# Fitting a nanobody to a beta-ketoacyl synthase domain protein

The surface this nanobody covers is a patchwork of helices, loops and short stretches of strand, rich in aromatic and other hydrophobic side chains. It belongs to a beta-ketoacyl synthase N-terminal domain-containing protein from unclassified Opitutaceae.

Target sequence: MLTAYIQAAHVEDPGDEEPAATRERLKDRFPRGATRRMTQLGLLVGSVMEPLAPTENDTLVYASEYAESRALEGFLDSFPSASPTLFQTSIHPSAVQQFLIQRQQAVRTFFPMTGRENLVAHALQVALLADTPRSLVCGGEERGTWLLQNGVASARTFAFSLSLTKEPGNAIGELSLSETDPAPGELNLLRFFQALRDREPLLLNAAPALRLTLSWR

Starting nanobody: QVQLQESGGGLVQAGGSLRLSCAASGQTYNILLMGWFRQAPGKEREFVALIVFIIDRTYYADSVQGRFTISRDNAETTVYLQMNSLKPEDTAVYYCAALAFGFGSYGGFAAYWGQGTQVTVSS

Predicted structure:
């Protein structure tokens, strides 16, 4: 059994807010001029990460099922006019990396995670097995446009962050992972976000052989 | 990780044809698109053609539109570039490229490149 105490949890649930509106709403949360090159998801993740004040002593886990699929839409819309440099240097930083770059902030260890199967379970395992005093977990999705109909983009925009410690402190909640007999996993990133947003307890299989208990105080 | 291997380059006279192949191996199910770029001596690498797997859409540079055709073999994750009506200006090293989700230190998109294959079109 792996256990961690939730010291803080922050969420962004902007609904149908357009990227330009997100940028205007959040611009004062970032250094002057920093938001110009950030995506909507970068701004949302950055805003939920800022209160956690990441340090070089933290483990950071970033989880997104569809990653930067809205940025992929924009990339594809540029063809055939796209410059060769765009493709040749098409390393598109994750949302949380955009935030860290703007702050020139390092962490001890960084685990960017993506995929659609068992993502939350694996992200929490990494965070709970880390040997740093504090583990930070963040994630989210940015709603797609035309790629959405192809099943390769999220239907929702949201972001979250968690601060996890091995000691109780003044915790606002608790997470536990334990091995269990195989059964279908029931947890995706949206469902986990909703539990954080609503302070909803969870008792379910986060992956086929992994049971999650989430409780709040 | 994704590995790309090009083949099919060579010497051809103007007006001739060549077919380039690029085979992808490794973690290929995350590949979203593959394509071709080229670099002539002393010039910057330029876009030639692209095929986007998830929507089966192709794109071409204006300089090759109507002469080149990109296609794929779904069974083996292999992409082809059929080059017809070749001109001396098409002389370049042709690079295969792929874009895949979320591997490496960035967590976003990553680009993968082949080592290139020479195409020489003589007048």
């Amino acid at each position: 059994m792996l256990t961690a105490y939730i010291q803080a949890a922050h969420v962004e649930d902007p609904g149908d807010e357009e990227p330009a509106a997100t940028r205007e709403r959040l611009k004062d949360r970032f250094p002057r001029g920093a938001t110009r090159r950030m995506t909507q998801l970068g701004l949302l993740v950055g805003s939920v990460m800022e209160p956690l004040a990441p340090t070089e002593n933290d483990t950071l886990v970033y989880a997104s099922e569809y990653a930067e699929s809205r940025a992929l839409e924009g990339f594809l819309d540029s063809f055939p006019s796209a410059s060769p440099t765009l493709f040749q240097t098409s390393i598109h930083p994750s949302a949380v990396q955009q935030f860290l770059i703007q702050r020139q902030q390092a962490v001890r260890t960084f685990f960017p995670m993506t995929g659609r199967e068992n993502l939350v379970a694996h992200a929490l395992q990494v965070a709970l097995l880390a040997d740093t005093p504090r583990s930070l977990v963040c994630g989210g999705e940015e709603r797609g446009t035309w790629l959405l109909q192809n099943g390769v983009a999220s239907a929702r925009t949201f972001a979250f962050s968690l601060s996890l410690t091995k000691e109780p402190g003044n915790a606002i909640g608790e997470l536990s992972l334990s091995e269990t007999d195989p059964a279908p996993g029931e947890l995706n990133l949206l469902r986990f976000f909703q539990a954080l947003r609503d302070r909803e307890p969870l008792l379910l299989n986060a992956a086929p052989a992994l049971r999650l208990t989430l409780s709040w105080r | 990780q994704v590995q790309l291997q090009e083949s099919g380059g060579g010497l051809v006279q103007a007006g001739g044809s060549l077919r380039l192949s690029c085979a992808a191996s490794g973690q290929t199910y995350n590949i979203l698109l593959m394509g071709w770029f080229r670099q002539a001596p002393g010039k910057e690498r330029e876009f030639v053609a692209l095929i986007v797997f998830i929507i089966d859409r192709t794109y071409y540079a204006d300089s090759v539109q109507g002469r080149f055709t990109i296609s794929r073999d779904n069974a083996e994750t292999t992409v082809y570039l059929q080059m017809n009506s070749l001109k001396p200006e098409d002389t370049a090293v042709y690079y295969c490229a792929a874009l895949a989700f979320g591997f490496g230190s960035y967590g976003g998109f990553a680009a993968y490149w082949g080592q290139g294959t020479q195409v020489t079109v003589s007048s």

All structures and effects on binding are computed, not measured, and may be mistaken. Each step makes replacements in the parent sequence, the best binder so far. Numbering runs sequentially along each chain, without an antibody scheme.

## CDR3 and the edge of CDR1

What happens when the binder takes L32F/F109I/A111L?

It scores far below the starting sequence. Originally, binder F109 rests against target E68, A71, L72 and H92, A111 meets target F87, and L32 grazes target L72. The variant cannot be placed reliably, so its contacts offer no explanation.

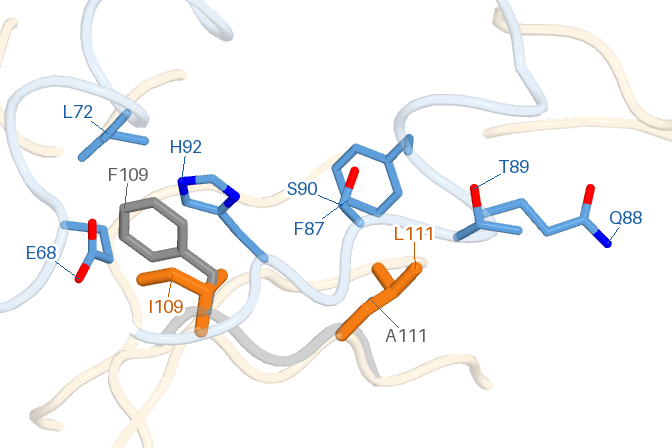
F109I and A111L are overlaid on the parent's pose near target E68, F87 and H92, with old side chains gray, new ones orange and target residues blue. These views use one predicted model apiece and draw its polar contacts as dashes; the discussion ignores those that don't recur across predictions.

How does F109Y/A110E fare?

This pair scores above the parent sequence and is carried forward. Binder Y109 still lies against target E68 and L72 and adds a hydrogen bond to the backbone of target Y66. Binder E110 only brushes target I91, while the S105 backbone gains a bond to target Q97. Tyrosine's hydroxyl is a plausible source of the gain, though neither replacement is tested alone.

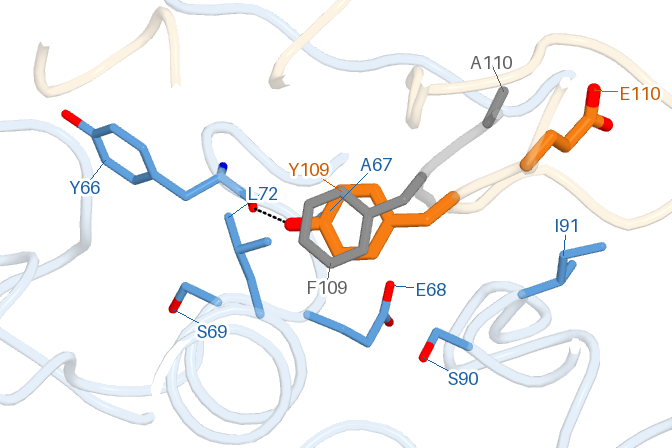
F109Y and A110E are shown with target Y66, E68, L72 and I91.

What comes of G104F/G107S/Y109F?

The result scores far below the parent sequence. Removing the hydroxyl at binder 109 removes the bond to target Y66. The side chains replacing the glycines make only glancing contact, and binder L99 and F101 lose their packing on target F75 and A67, suggesting a shifted loop.

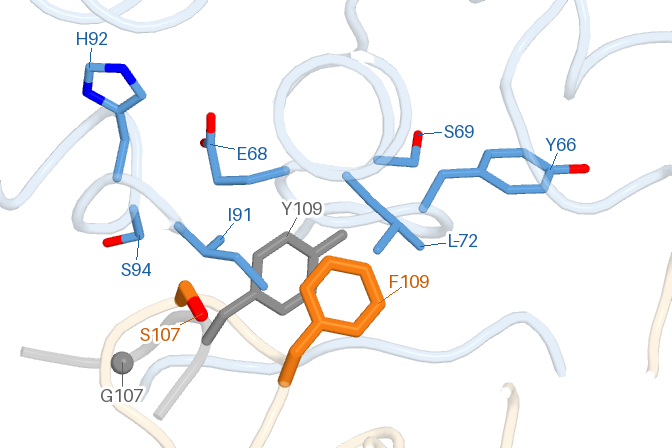
Y109F and G107S appear beside target Y66, E68, L72 and S94.

And if Y109F comes with a proline, as Y106P/Y109F?

This also scores far below the parent sequence. The bond to target Y66 disappears again. Proline at binder 106 has no backbone NH to donate, which may explain the loss of a backbone-to-backbone bond with target S94. It also trades packing on target P93 and I101 for Q97.

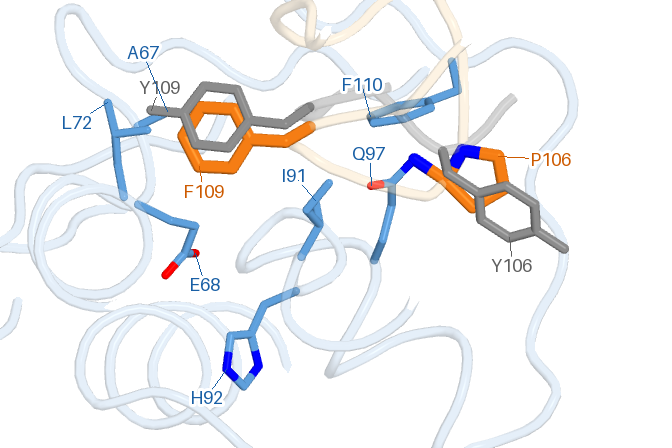
Y109F and Y106P are drawn with target E68, L72, I91 and Q97.

What does G104I do alone?

It scores above the parent sequence and is kept. Binder G104 hardly reaches the target, whereas the I104 backbone bonds to target Q97, taking over from S105. Binder S105 now bonds to target S94, and F103 settles against target P112. The branched side chain may help by steering a flexible loop into a suitable shape.

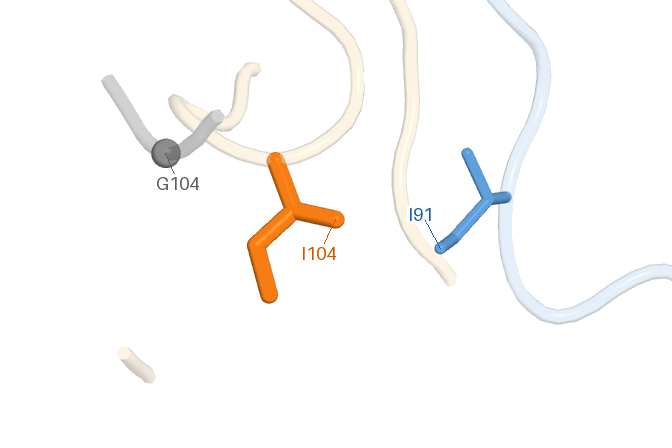
G104I is shown near target I91.

## CDR2 and CDR3

Where does L50W/Y109K land?

It scores far below the parent sequence. Binder L50 had nestled against target F79 and F87, while Y109 had bonded to the backbone of target E68 and H92. Tryptophan may crowd the first site and lysine lacks a ring for the second, but no dependable pose emerges to check either idea.

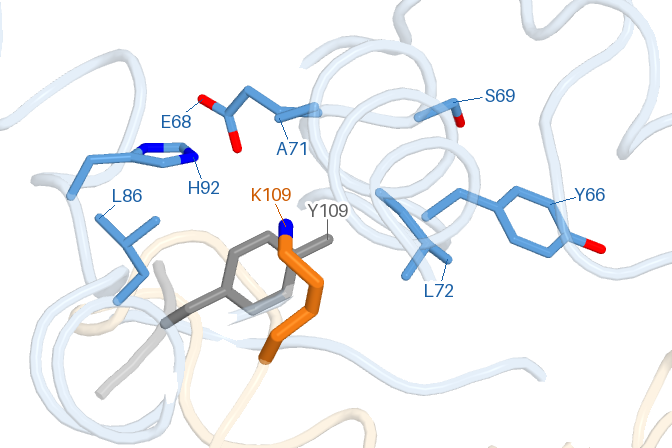
Y109K is drawn among target E68, L72 and H92.

What is the effect of F101R?

The variant scores below the parent sequence. Binder F101 sits against target A67, but arginine only skims target Y66, A67 and T114. The bond from binder I104 to target Q97 also goes. In this setting, a charged group seems to displace useful packing without finding a partner.

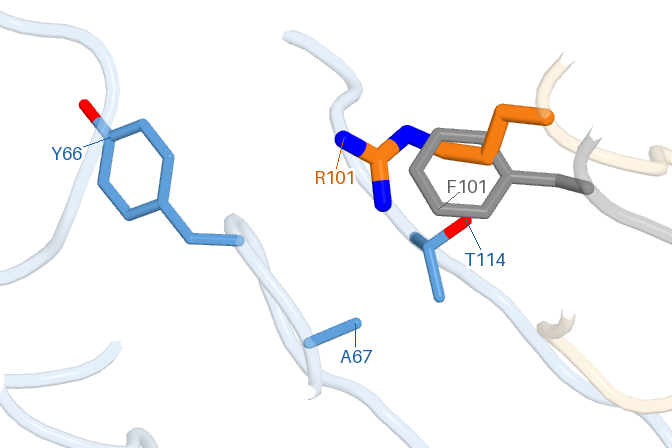
F101R appears with target Y66, A67 and T114.

How does the binder respond to R57G/L99P?

It scores far below the parent sequence, and its placement becomes uncertain. Binder R57 had only grazed target W146, while L99 had pressed against target F87. Proline could remove that hydrophobic contact and distort CDR3, although R57G may contribute too.

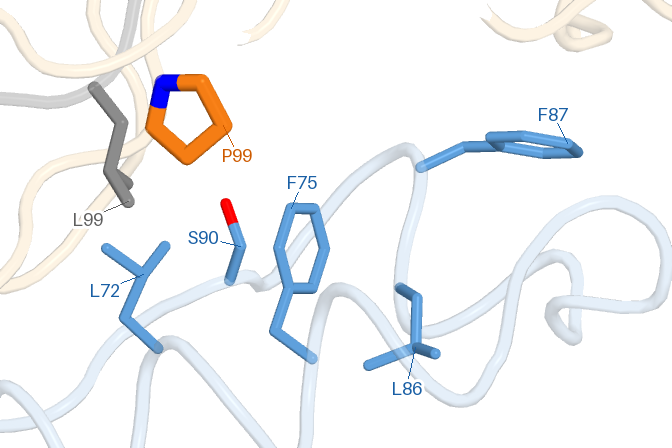
L99P is shown near target F75, L86 and F87.

## The middle and base of CDR3

What follows from F103W/S105R/Y109N?

Together they score far below the parent sequence. Binder W103 meets target T114 instead of F110 and P112, and R105 loses the bonds to target S94. Binder N109 keeps its backbone bond to target H92 but loses the ring's packing and the bond to target E68. Any of these losses could matter.

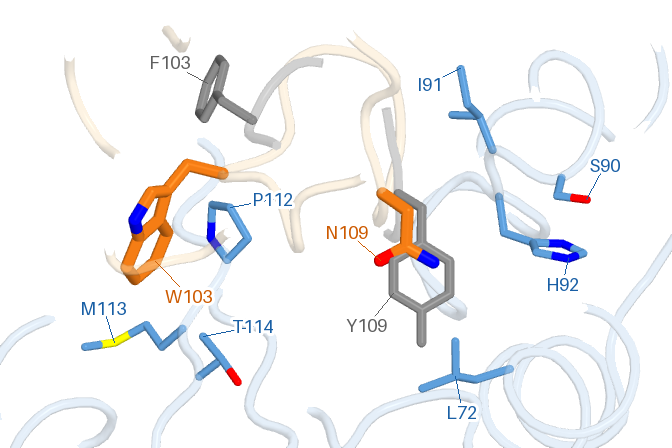
Y109N and F103W are drawn with target H92, P112 and T114.

What difference does the added methyl group of G107A make?

This step scores far below the parent sequence. Binder A107 gains contact with target Y62, but F103 leaves target P112, I104 loses its bond to target Q97, and S105 loses its backbone pairing with target S94. Glycine makes little contact itself, so its value probably lies in its small size or the backbone angles it allows.

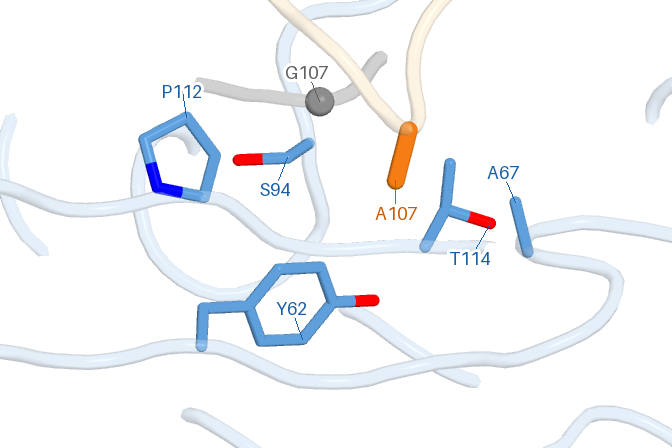
G107A appears among target Y62, S94 and P112.

What about A97Y, at the base of the loop?

It scores below the parent sequence. Binder 97 exchanges packing on target F87 for F75, while binder L33 loses target F87 and I104 loses its bond to target Q97. The larger ring may unsettle the surrounding fit.

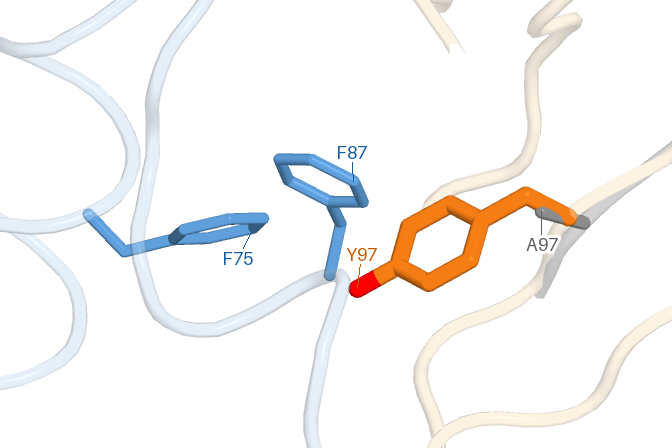
A97Y is shown with target F75 and F87.

How does Y106S/G107W/Y109T turn out?

The combination scores far below the parent sequence and yields no trustworthy pose. It removes the binder ring lying on target Q97, L100 and F110, along with the one on target E68, L72 and H92. It also puts the largest side chain where even alanine is poorly tolerated.

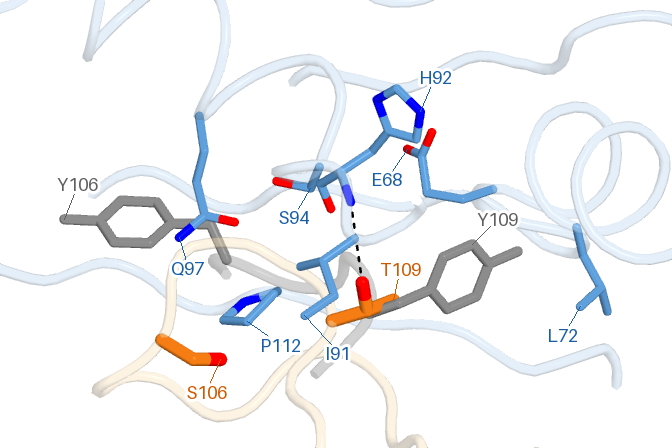
Y109T and Y106S are drawn near target E68, H92, S94 and Q97.

What happens with A97Y/F101R/Y106F?

This set scores above the parent sequence and is carried forward, although A97Y and F101R each score below it alone. Binder Y97 now bonds to the backbone of target F87 and contacts target F75 and Q88. Binder R101 bonds to the backbones of target S64 and E65, whose carbonyls suit arginine's donor groups, and leans on target T114. Binder F106 retains the contacts tyrosine made.

Both polar replacements now have hydrogen-bond partners, which may explain the reversal. Whether they need each other, the loss of the hydroxyl at 106, or both remains unresolved.

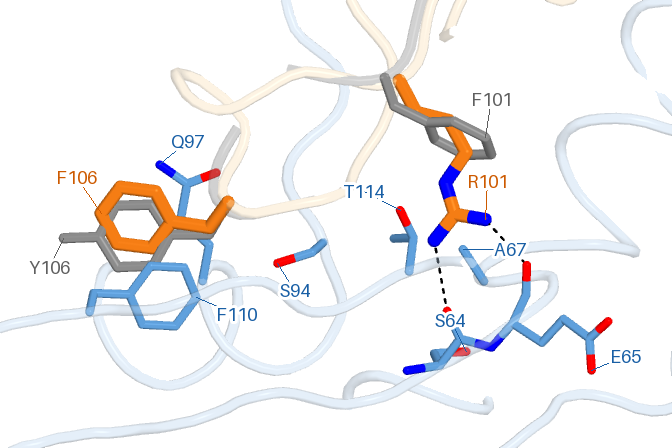
Y106F and F101R appear with target S64, E65, Q97, F110 and T114.

## The aromatic contacts of CDR3

Where does I55Y/F106T/Y109V leave the design?

It scores far below the new parent sequence, with no reliable placement. Binder I55 had fitted against target W146 and N150. Threonine and valine probably cannot cover the surfaces reached by the rings at binder 106 and 109, though the CDR2 replacement may share the blame.

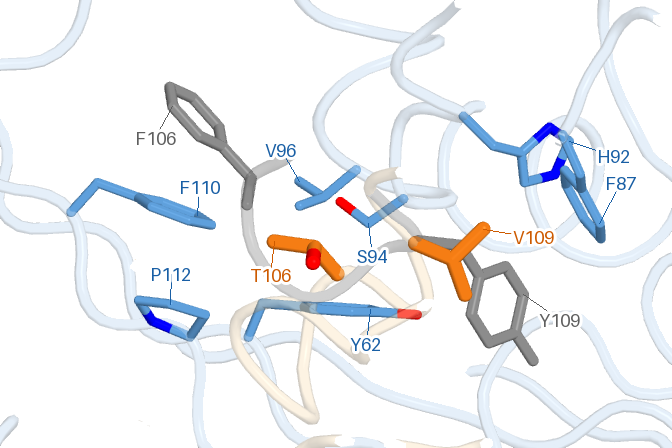
Y109V and F106T are overlaid on the parent's pose near target F87, H92, S94 and F110.

How does F106P/Y109F perform in this background?

The pair scores below the parent sequence. Binder F109 stays well packed but loses the bonds to the backbones of target Y66 and E68. Binder P106 meets target P112 in place of S94, Q97, L100 and F110, and R101 loses its bonds to target S64 and E65.

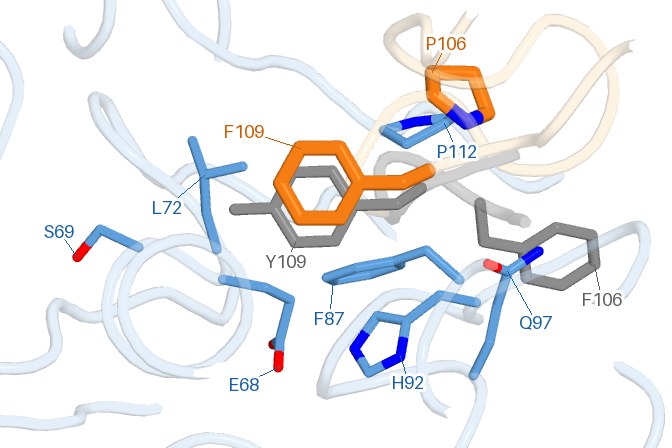
Y109F and F106P are shown with target E68, H92, Q97 and P112.

What does Y97L/R101Q/F106Y bring?

It scores far below the parent sequence, and its pose is too uncertain to interpret. Chemically, leucine lacks the hydroxyl that binder Y97 can offer target F87, while glutamine is shorter than arginine and may miss target S64 and E65. The effect of restoring Y106 cannot be separated out.

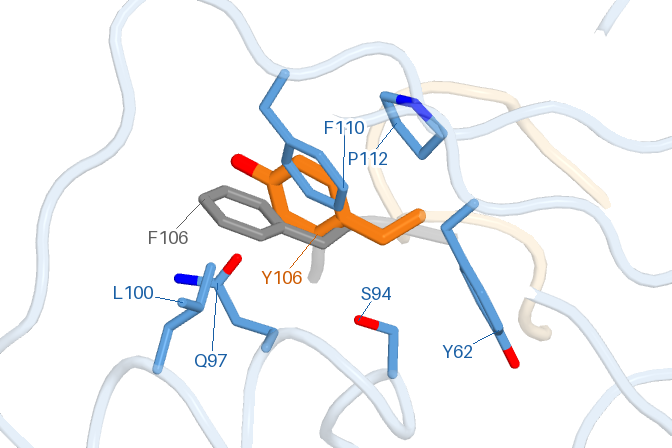
F106Y is drawn among target S94, Q97, L100 and F110.

And F106P/G107S?

This variant scores far below the parent sequence. Binder P106 gives up the ring's packing and the bond to target S94, and S107 makes only light contact. Further away, binder Y97 and L99 lose their hold on target F87, suggesting that the disturbance spreads along CDR3.

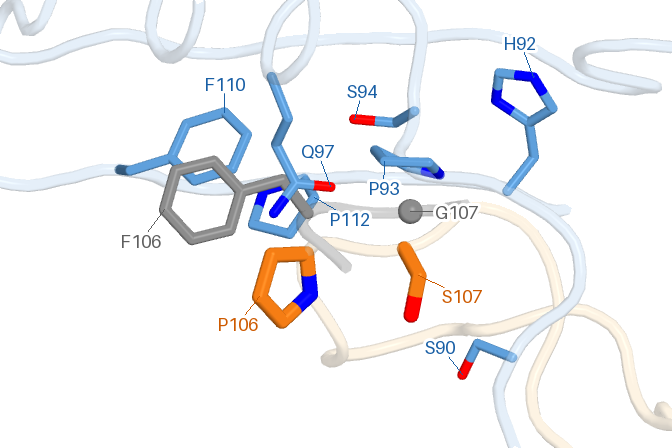
F106P and G107S appear beside target H92, S94, Q97 and P112.

## The whole interface

The best design carries A97Y/F101R/G104I/Y106F/F109Y/A110E. It scores far above the start, and its interface is predicted with confidence.

Final nanobody: QVQLQESGGGLVQAGGSLRLSCAASGQTYNILLMGWFRQAPGKEREFVALIVFIIDRTYYADSVQGRFTISRDNAETTVYLQMNSLKPEDTAVYYCYALARGFISFGGYEAYWGQGTQVTVSS

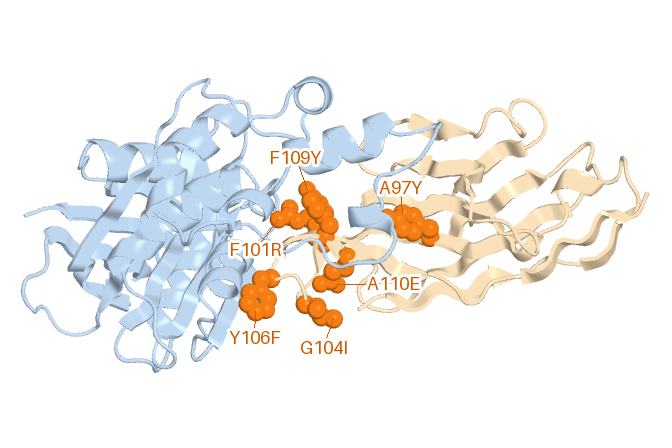
The final complex shows the target in pale blue and the binder in pale orange, with side chains that differ from the start as orange spheres.

The predictions favor a binder that combines hydrophobic cover with hydrogen bonds to the target's backbone. Binder F37, F47, L50 and Y59 surround target F79, I55 meets target W146, and L99 covers target F75 and F87, though none of these positions is varied alone.

In CDR3, they favor tyrosine at 109 for both packing and hydrogen bonding, an aromatic ring at 106, and glycine at 107. Isoleucine at 104 appears to support the loop's bonds to target S94 and Q97. Binder Y97 and R101 are favored as a set with F106, rather than singly. The replacements to avoid are any side chain at 107 and, judging from combined steps, prolines at 99 or 106 and the loss of either ring at 106 or 109.